A tryptophan on a loop marked one end of the binding site on this target, a DUF192 domain-containing protein from an Acidobacteriota bacterium. Beside it ran a strand, flanked by hydrophobic and basic side chains. The starting design, a 79-residue minibinder, paired its fourth strand with that strand and laid its first helix alongside. Every structure and binding outcome described here was computed, not measured.

Target sequence: MSKPHFLQPLLKRAGGTPMIRNARTGLLVATELETAFDSSDRRKGLLGRDGLAPGQALIIAPTNLVHTFAMRFPIDILFVARDGRVIKVRNAVPRRRIAGAWGGFAVVECAAGQIETSGTRAGDRIEVCRSV

Starting binder: DESPEDVIKRELEDVTEYLFEAPVELVGRSRLSPDTFIFDFRVVNPPRSGSGGSVLIRVKVTIDPEEGSFDVIVEFLED

A model of the two together, with the target as the first chain:
């Protein structure tokens, strides 16, 4: 990941809890982040989990697609370009699905309902922010 | 330069080979509409098969050209 991208603030050591905010609505997409930036973490994803708590998300990068074959619970999925633009959202995705976006750089997998509560839609810009 | 259908086919072959830990052969393809394709794959001797036989899967692809994205549903076919 050598080119500039919207996740770079996660790579810096800074105070506060990192979160994802929708720049248009000002609402939080996720408040407790996990990252999967190496190949083994990207392959593992959410495998083996029984659920995500409200506000939890896994950020997978670099990737432009995701699959849900062995998932045990539905998730909300955002496909995000390098600059933080949301290309596509998918609500409550069940198992045995594959989805992708050509210009995607990151996939955000979050608890079902987070897309709706944050008001997020395709075309929105998301950004990393930190609690103060 | 490569068509979206061909890019998707290659990506689906790679993902399917990864998920089943086995080689994949394309055994059928069709177009239901301009943005909807079907690929039928044979998964050759997957290690989890007790019989050592092939598994047939149908992969239905829907493309959204304006969004620049695709969605896929996978079905297991019975012989």
């Amino acid at each position: 990941m050598s080119k500039p991208h919207f996740l770079q603030p996660l790579l810096k050591r800074a105070g506060g809890t990192p979160m994802i905010r929708n720049a248009r609505t000002g609402l939080l997409v996720a408040t407790e982040l996990e990252t999967a930036f190496d190949s083994s973490d990207r392959r593992k994803g959410l495998l083996g989990r029984d659920g995500l708590a409200p506000g939890q998300a896994l950020i997978i990068a670099p990737t432009n697609l995701v699959h849900t074959f062995a998932m045990r619970f539905p998730i909300d999925i955002l496909f995000v370009a390098r600059d933080g633009r949301v290309i596509k959202v998918r609500n409550a995705v069940p198992r045995r699905r594959i989805a992708g976006a050509w210009g995607g750089f990151a996939v955000v997998e979050c608890a079902a309902g987070q897309i709706e509560t944050s008001g997020t839609r395709a075309g929105d810009r998301i950004e990393v922010c930190r609690s103060v | 330069d490569e068509s979206p259908e061909d890019v998707i086919k290659r990506e689906l072959e790679d993902v399917t080979e990864y998920l089943f830990e086995a080689p994949v052969e394309l055994v059928g393809r069709s177009r239901l509409s301009p943005d909807t394709f079907i690929f039928d794959f044979r998964v050759v001797n997957p290690p989890r098969s007790g019989s050592g036989g092939s598994v047939l899967i149908r992969v239905k692809v829907t493309i959204d050209p304006e969004e620049g994205s695709f969605d896929v549903i996978v079905e297991f076919l019975e012989d």

Each trial made replacements in the incumbent, the best design up to that point, and was compared with it.

In trial 1, E67Y/S69F was predicted to be harmful. Binder Glu67 had formed a salt bridge with target Arg90, and both original residues had rested against target Lys88. The variant could not be placed reliably, perhaps owing to the lost charge or the added bulk.

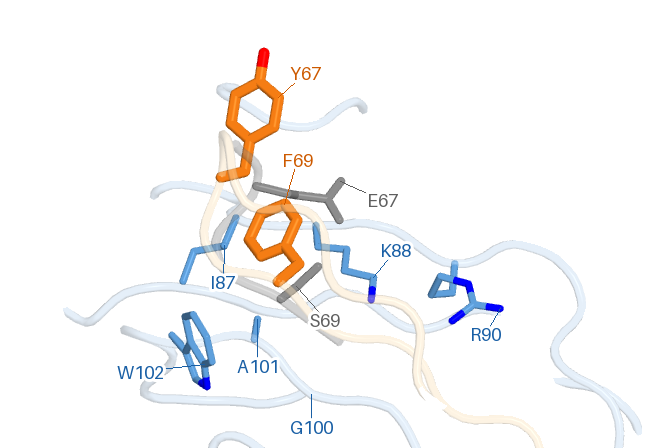
S69F and E67Y near target Lys88, Arg90 and Ala101, with old side chains gray, new ones orange and target residues blue. Only one of the repeated predictions is pictured each time, with dashes for its possible hydrogen bonds; the description keeps to bonds found in a majority of the models.

G68F/I73D, in trial 2, was predicted to do harm. Binder Gly68 had made a backbone hydrogen bond with target Trp102, while Ile73 had lain against target Arg97. No dependable complex emerged. A ring may not fit where glycine sat, though the aspartate could equally have been responsible.

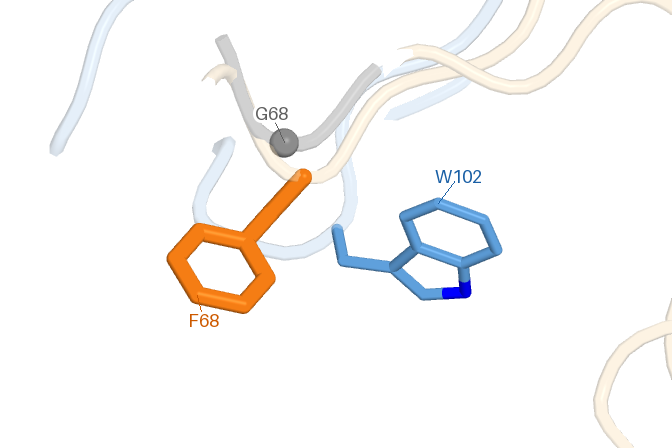
G68F beside target Trp102.

Trial 3 tested L12A alone, and the prediction was harmful. Leu12, on the binder's helix, had touched target Ile98, and with alanine the binding mode became uncertain. A larger hydrophobic group may be needed here, to cover the target or to support the helix.

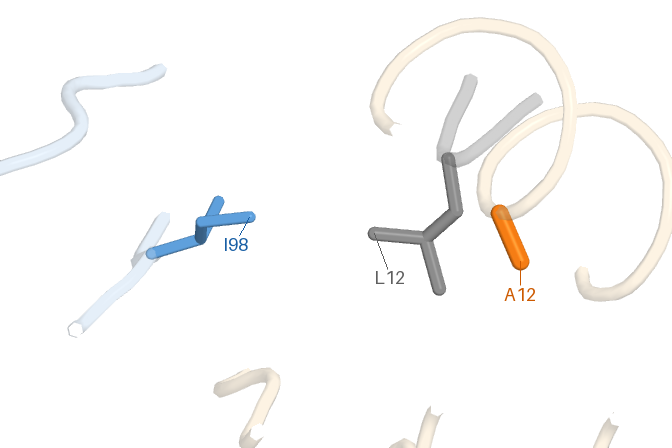
L12A beside target Ile98.

Harm was also predicted for I8S/V72E in trial 4. Binder Ile8 had leaned on target Trp102, and Val72 had met target Ile98 through both its side chain and a backbone hydrogen bond. Polar groups in these greasy surroundings plausibly explained why no convincing arrangement was found.

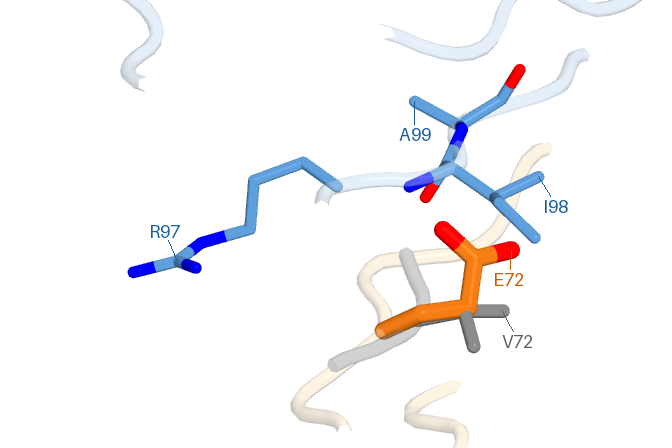
V72E near target Arg97, Ile98 and Ala99, with the variant laid onto the earlier design's pose.

Trial 5, V7Y/I8E/G68W, was predicted to be harmful. All the original binder residues had bordered target Trp102, Val7 only lightly. The variant's placement was too doubtful to show whether the new rings or the charge mattered more.

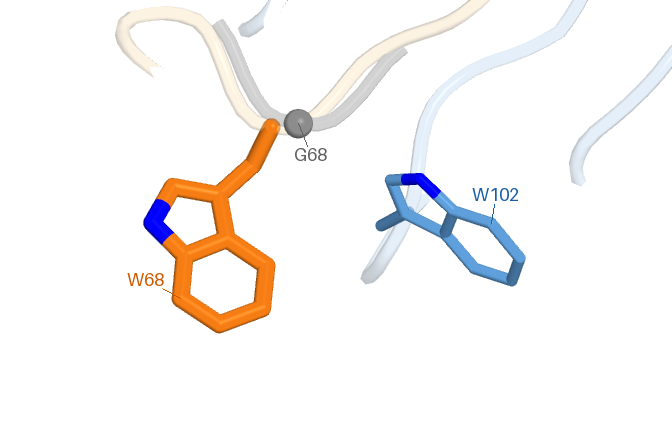
G68W beside target Trp102.

V7R/E11Q was predicted to be helpful in trial 6 and became the incumbent. Binder Val7 and Glu11 had only grazed the target. Now Arg7 lay against target Trp102, and Gln11 formed a hydrogen bond to it. Arginine's length and flat, charged tip suit an aromatic ring, although either replacement could have supplied the gain.

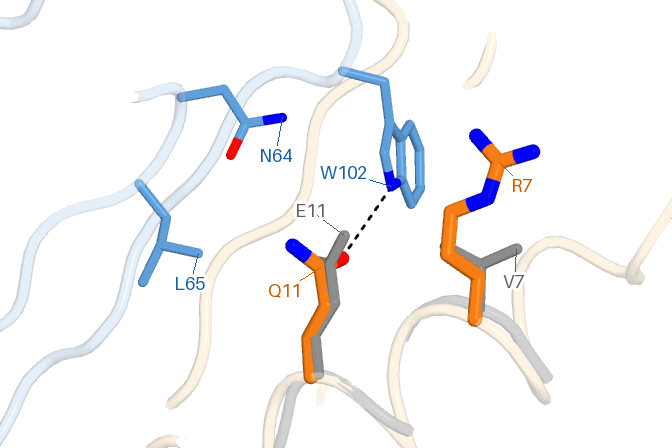
E11Q and V7R near target Asn64, Leu65 and Trp102.

In trial 7, V59F was predicted to be very helpful and was carried forward. Valine, on the binder's third strand, had made no lasting contact, whereas phenylalanine reached target Ile98. Binder Val74 also gained packing against target Arg96 and Ile98, and a backbone hydrogen bond to Arg96. The ring probably filled a gap and helped the strands pair further.

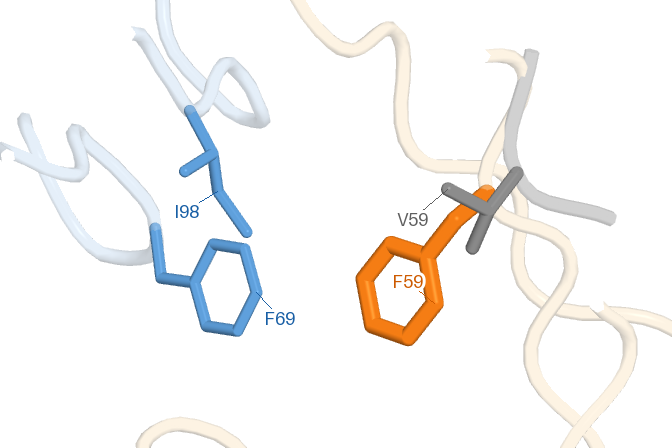
V59F near target Phe69 and Ile98.

The prediction for D71Q, trial 8, was severely harmful. Binder Asp71 had formed salt bridges with target Lys88 and Arg90, and glutamine left no trustworthy complex. This basic pair apparently needed a negative partner.

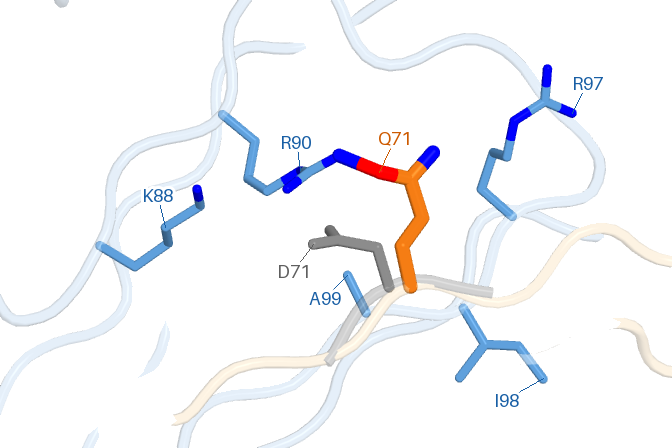
D71Q near target Lys88 and Arg90.

Q11V/L19I/V74Y was predicted to be harmless in trial 9, but no improvement, so the incumbent stayed. Binder Val11 touched target Leu65 as glutamine had, and Ile19 retained target His67 and Phe69. Tyr74 kept target Phe69 and Arg96 but lost Ile98 and the backbone bond. Binder Leu12 and Phe70 also shed packing, and the contacts did not explain why these losses cost so little.

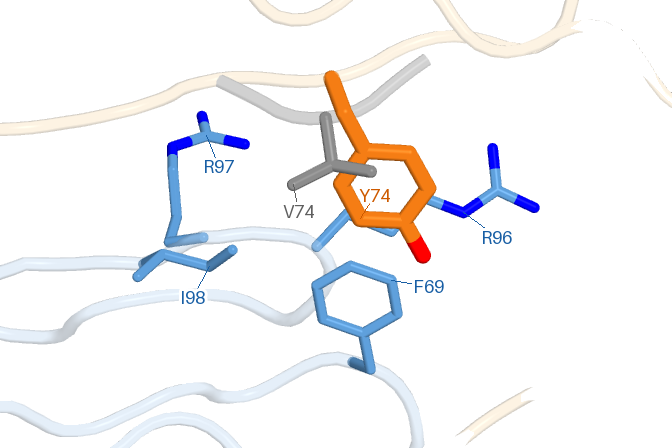
V74Y near target Phe69, Arg96, Arg97 and Ile98.

Trial 10 made V15A, which was predicted to be harmful. Binder Val15 had brushed target Leu65 and His67, and alanine reached neither. Binder Leu19 also slipped off target His67, although Gln11 regained its bond to target Trp102. Even a light hydrophobic contact may have helped seat the helix.

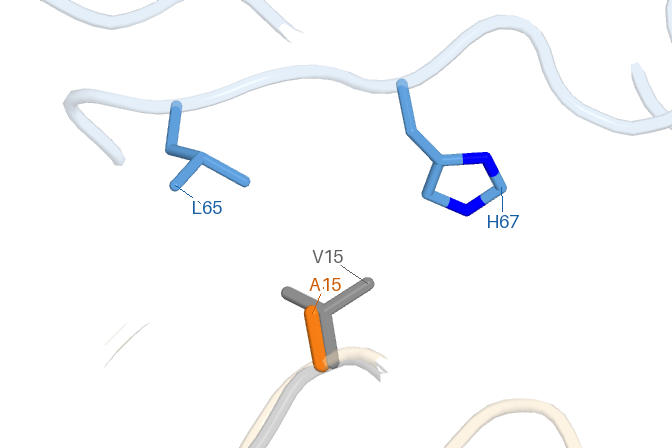
V15A near target Leu65 and His67.

For E67T/G68R/F70L in trial 11, the predicted harm was large. Binder Phe70 had nestled against target Leu65, Gly100 and Trp102, with its backbone bonded to Lys88 and Gly100. The variant lacked that ring, the Glu67 charge and the compact Gly68, and its position was unresolved, so no single cause could be identified.

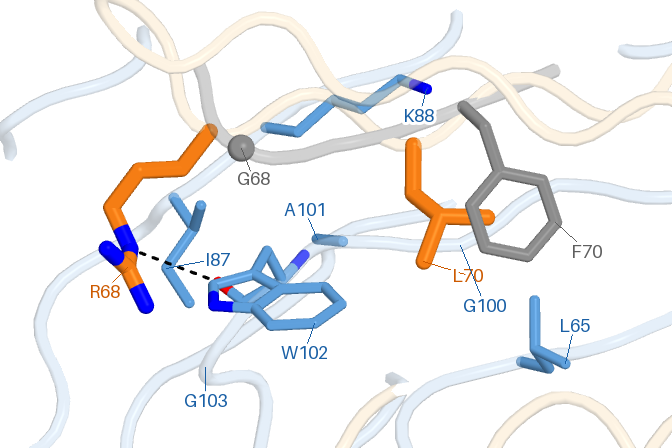
F70L and G68R near target Leu65, Lys88, Gly100 and Trp102.

V15L/F70Y, trial 12, was predicted to be neutral and was not adopted. Binder Leu15 reached target His67 and Ile98, while Gln11 left target Leu65. Tyr70 reproduced the phenylalanine's contacts, suggesting that either ring could serve.

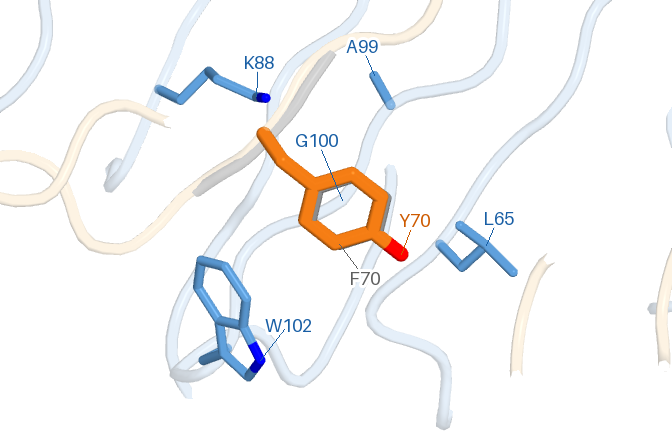
F70Y near target Leu65, Lys88, Gly100 and Trp102.

Trial 13, Y18L/V72I, was predicted to make little difference, leaving the incumbent in place. Binder Leu18 met target Arg43 as tyrosine had, and Ile72 kept valine's packing and backbone bond with target Ile98. Binder Leu12 lost touch with Ile98 at no evident cost, so its role may have been partly structural.

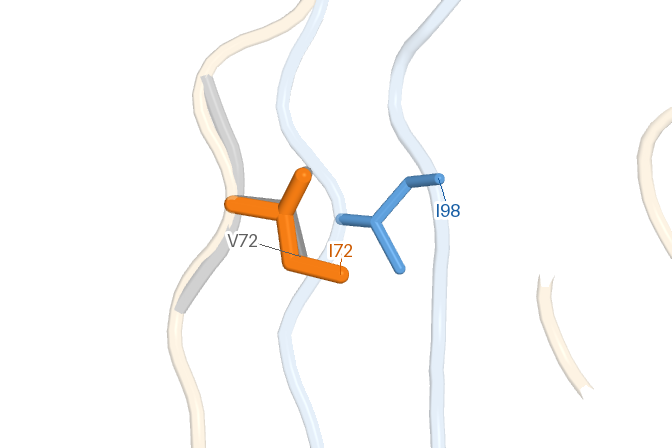
V72I beside target Ile98.

D71N was predicted to be very harmful in trial 14. The binder's asparagine still reached target Lys88 and Arg90, but through hydrogen bonds in place of salt bridges. Because asparagine nearly matches aspartate in shape, this result, together with D71Q, pointed to the charge itself.

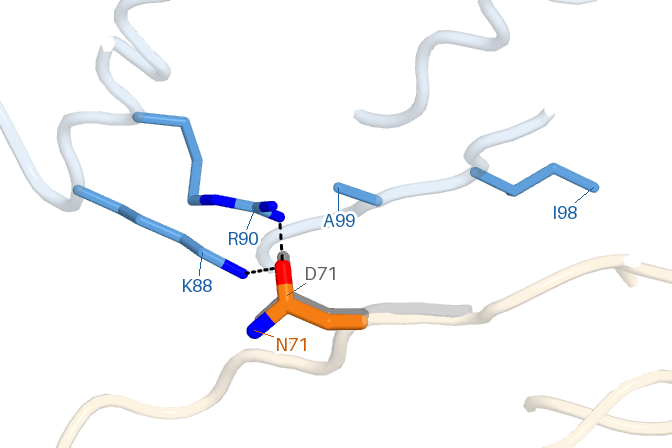
D71N near target Lys88 and Arg90.

In trial 15, L19V/V72A was predicted to help, giving a new incumbent. Binder Val19 kept target Phe69 but gave up His67. Ala72 lost valine's packing on target Ile98 while holding the backbone bond, and binder Phe70 now reached Ile98. Smaller side chains may have let the surfaces settle together differently.

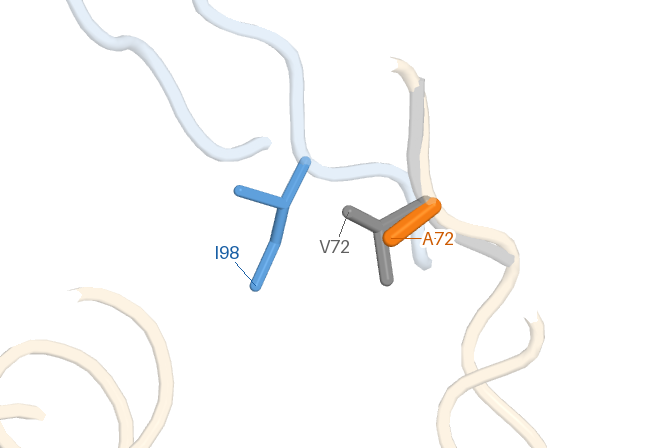
V72A beside target Ile98.

L12I/F76Y was predicted to be helpful in trial 16 and was retained. Binder Ile12 touched target Ile98 and Tyr76 touched target Arg96, just as their predecessors had. Binder Val74 newly met target Arg97, but the contacts offered little further explanation.

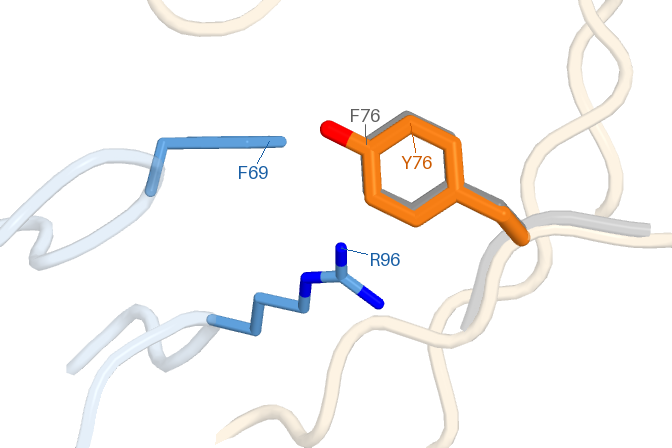
F76Y near target Phe69 and Arg96.

The prediction for trial 17, K9R/R29E/A72V, was harmless but without benefit, and the incumbent stood. Binder positions 9 and 29 had no persistent target contact before or after. Val72 regained packing on target Ile98, while binder Ile12 and Phe70 lost theirs and Phe70 also left target Leu65. Neighboring side chains seemed to compete for Ile98.

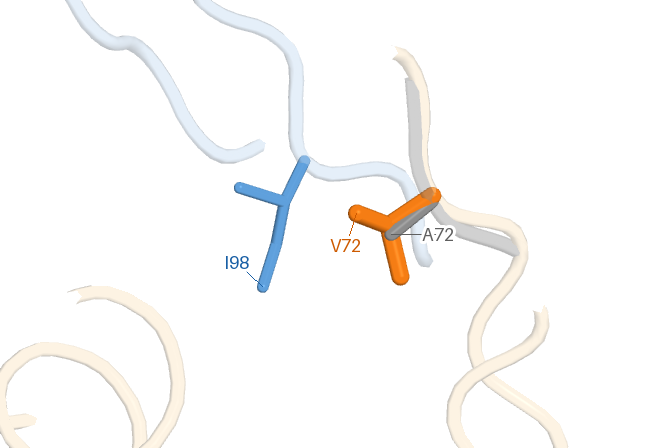
A72V beside target Ile98.

Trial 18 introduced I8A/I73R/V74I, which was predicted to be helpful and became the incumbent. Binder Ile74 added target Ile98 to valine's contacts, and Gln11 bonded to target Trp102. These gains may have outweighed apparent drawbacks: Ala8 scarcely reached Trp102, and Arg73, though still lying against target Arg97, brought like charges together.

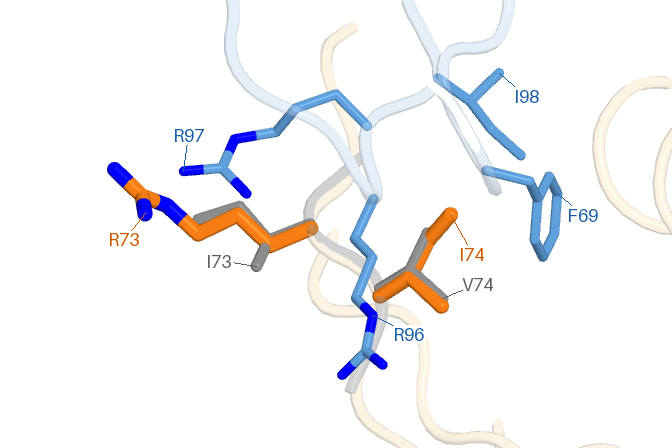
V74I and I73R near target Phe69, Arg96, Arg97 and Ile98.

E5R/V15T, in trial 19, was predicted to do serious harm. Binder position 5 stayed clear of the target. Val15 had by then been lodged among target Leu65, His67, Phe69 and Ile98, and threonine held none of them. The helix shifted, with binder Thr16 and Tyr18 meeting target Ile98, Glu17 meeting Leu65, Pro4 and Arg7 leaving Trp102, and Gln11 losing a bond to Asn64. A hydroxyl probably suited this hydrophobic patch poorly, though E5R may have contributed.

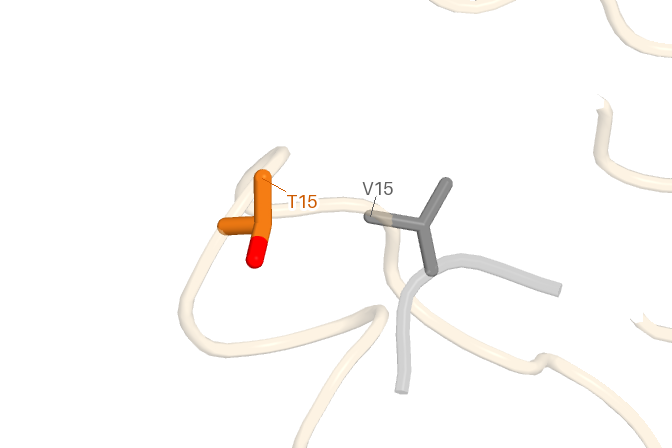
V15T with the old binder laid onto the new pose, where no target residue is close enough to be drawn.

The best design was the one from trial 18, carrying V7R/I8A/E11Q/L12I/L19V/V59F/V72A/I73R/V74I/F76Y. It was predicted to be far better than the start, with a confidently modelled interface.

Final binder: DESPEDRAKRQIEDVTEYVFEAPVELVGRSRLSPDTFIFDFRVVNPPRSGSGGSVLIRFKVTIDPEEGSFDARIEYLED

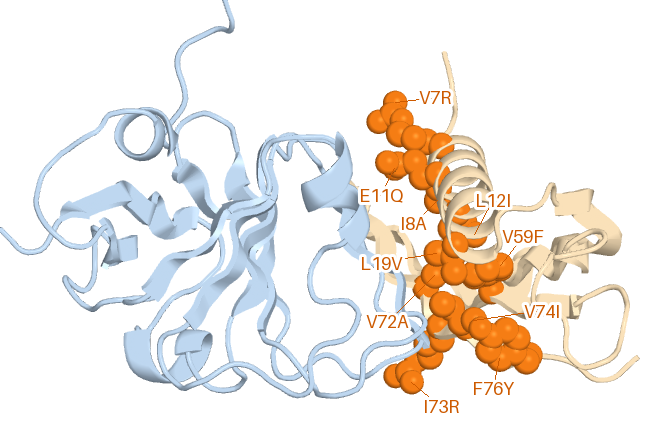
The final complex, with the target pale blue, the binder pale orange and side chains that differ from the start shown as orange spheres.

Overall, the predictions favored a binder strand whose backbone paired with target Arg96, Ile98, Gly100 and Trp102. They favored a negative charge at binder position 71, facing target Lys88 and Arg90, and rejected both neutral amides there. Binder Glu67 added another salt bridge, but was never tested alone.

The target's hydrophobic patch of Leu65, Phe69 and Ile98 was best served by phenylalanine at binder position 59, an aromatic ring at 70, and aliphatic side chains larger than alanine at 12 and 15. Alanine sufficed at 72, with isoleucine at 74. Around target Trp102, the preferred designs paired binder Arg7 with Gln11 and kept Gly68.

The predictions argued against neutralizing binder Asp71 or trimming positions 12 and 15 to alanine. Less certainly, since these replacements came in combinations, they also disfavored large residues at 68 and polar ones at 8, 15 and 72.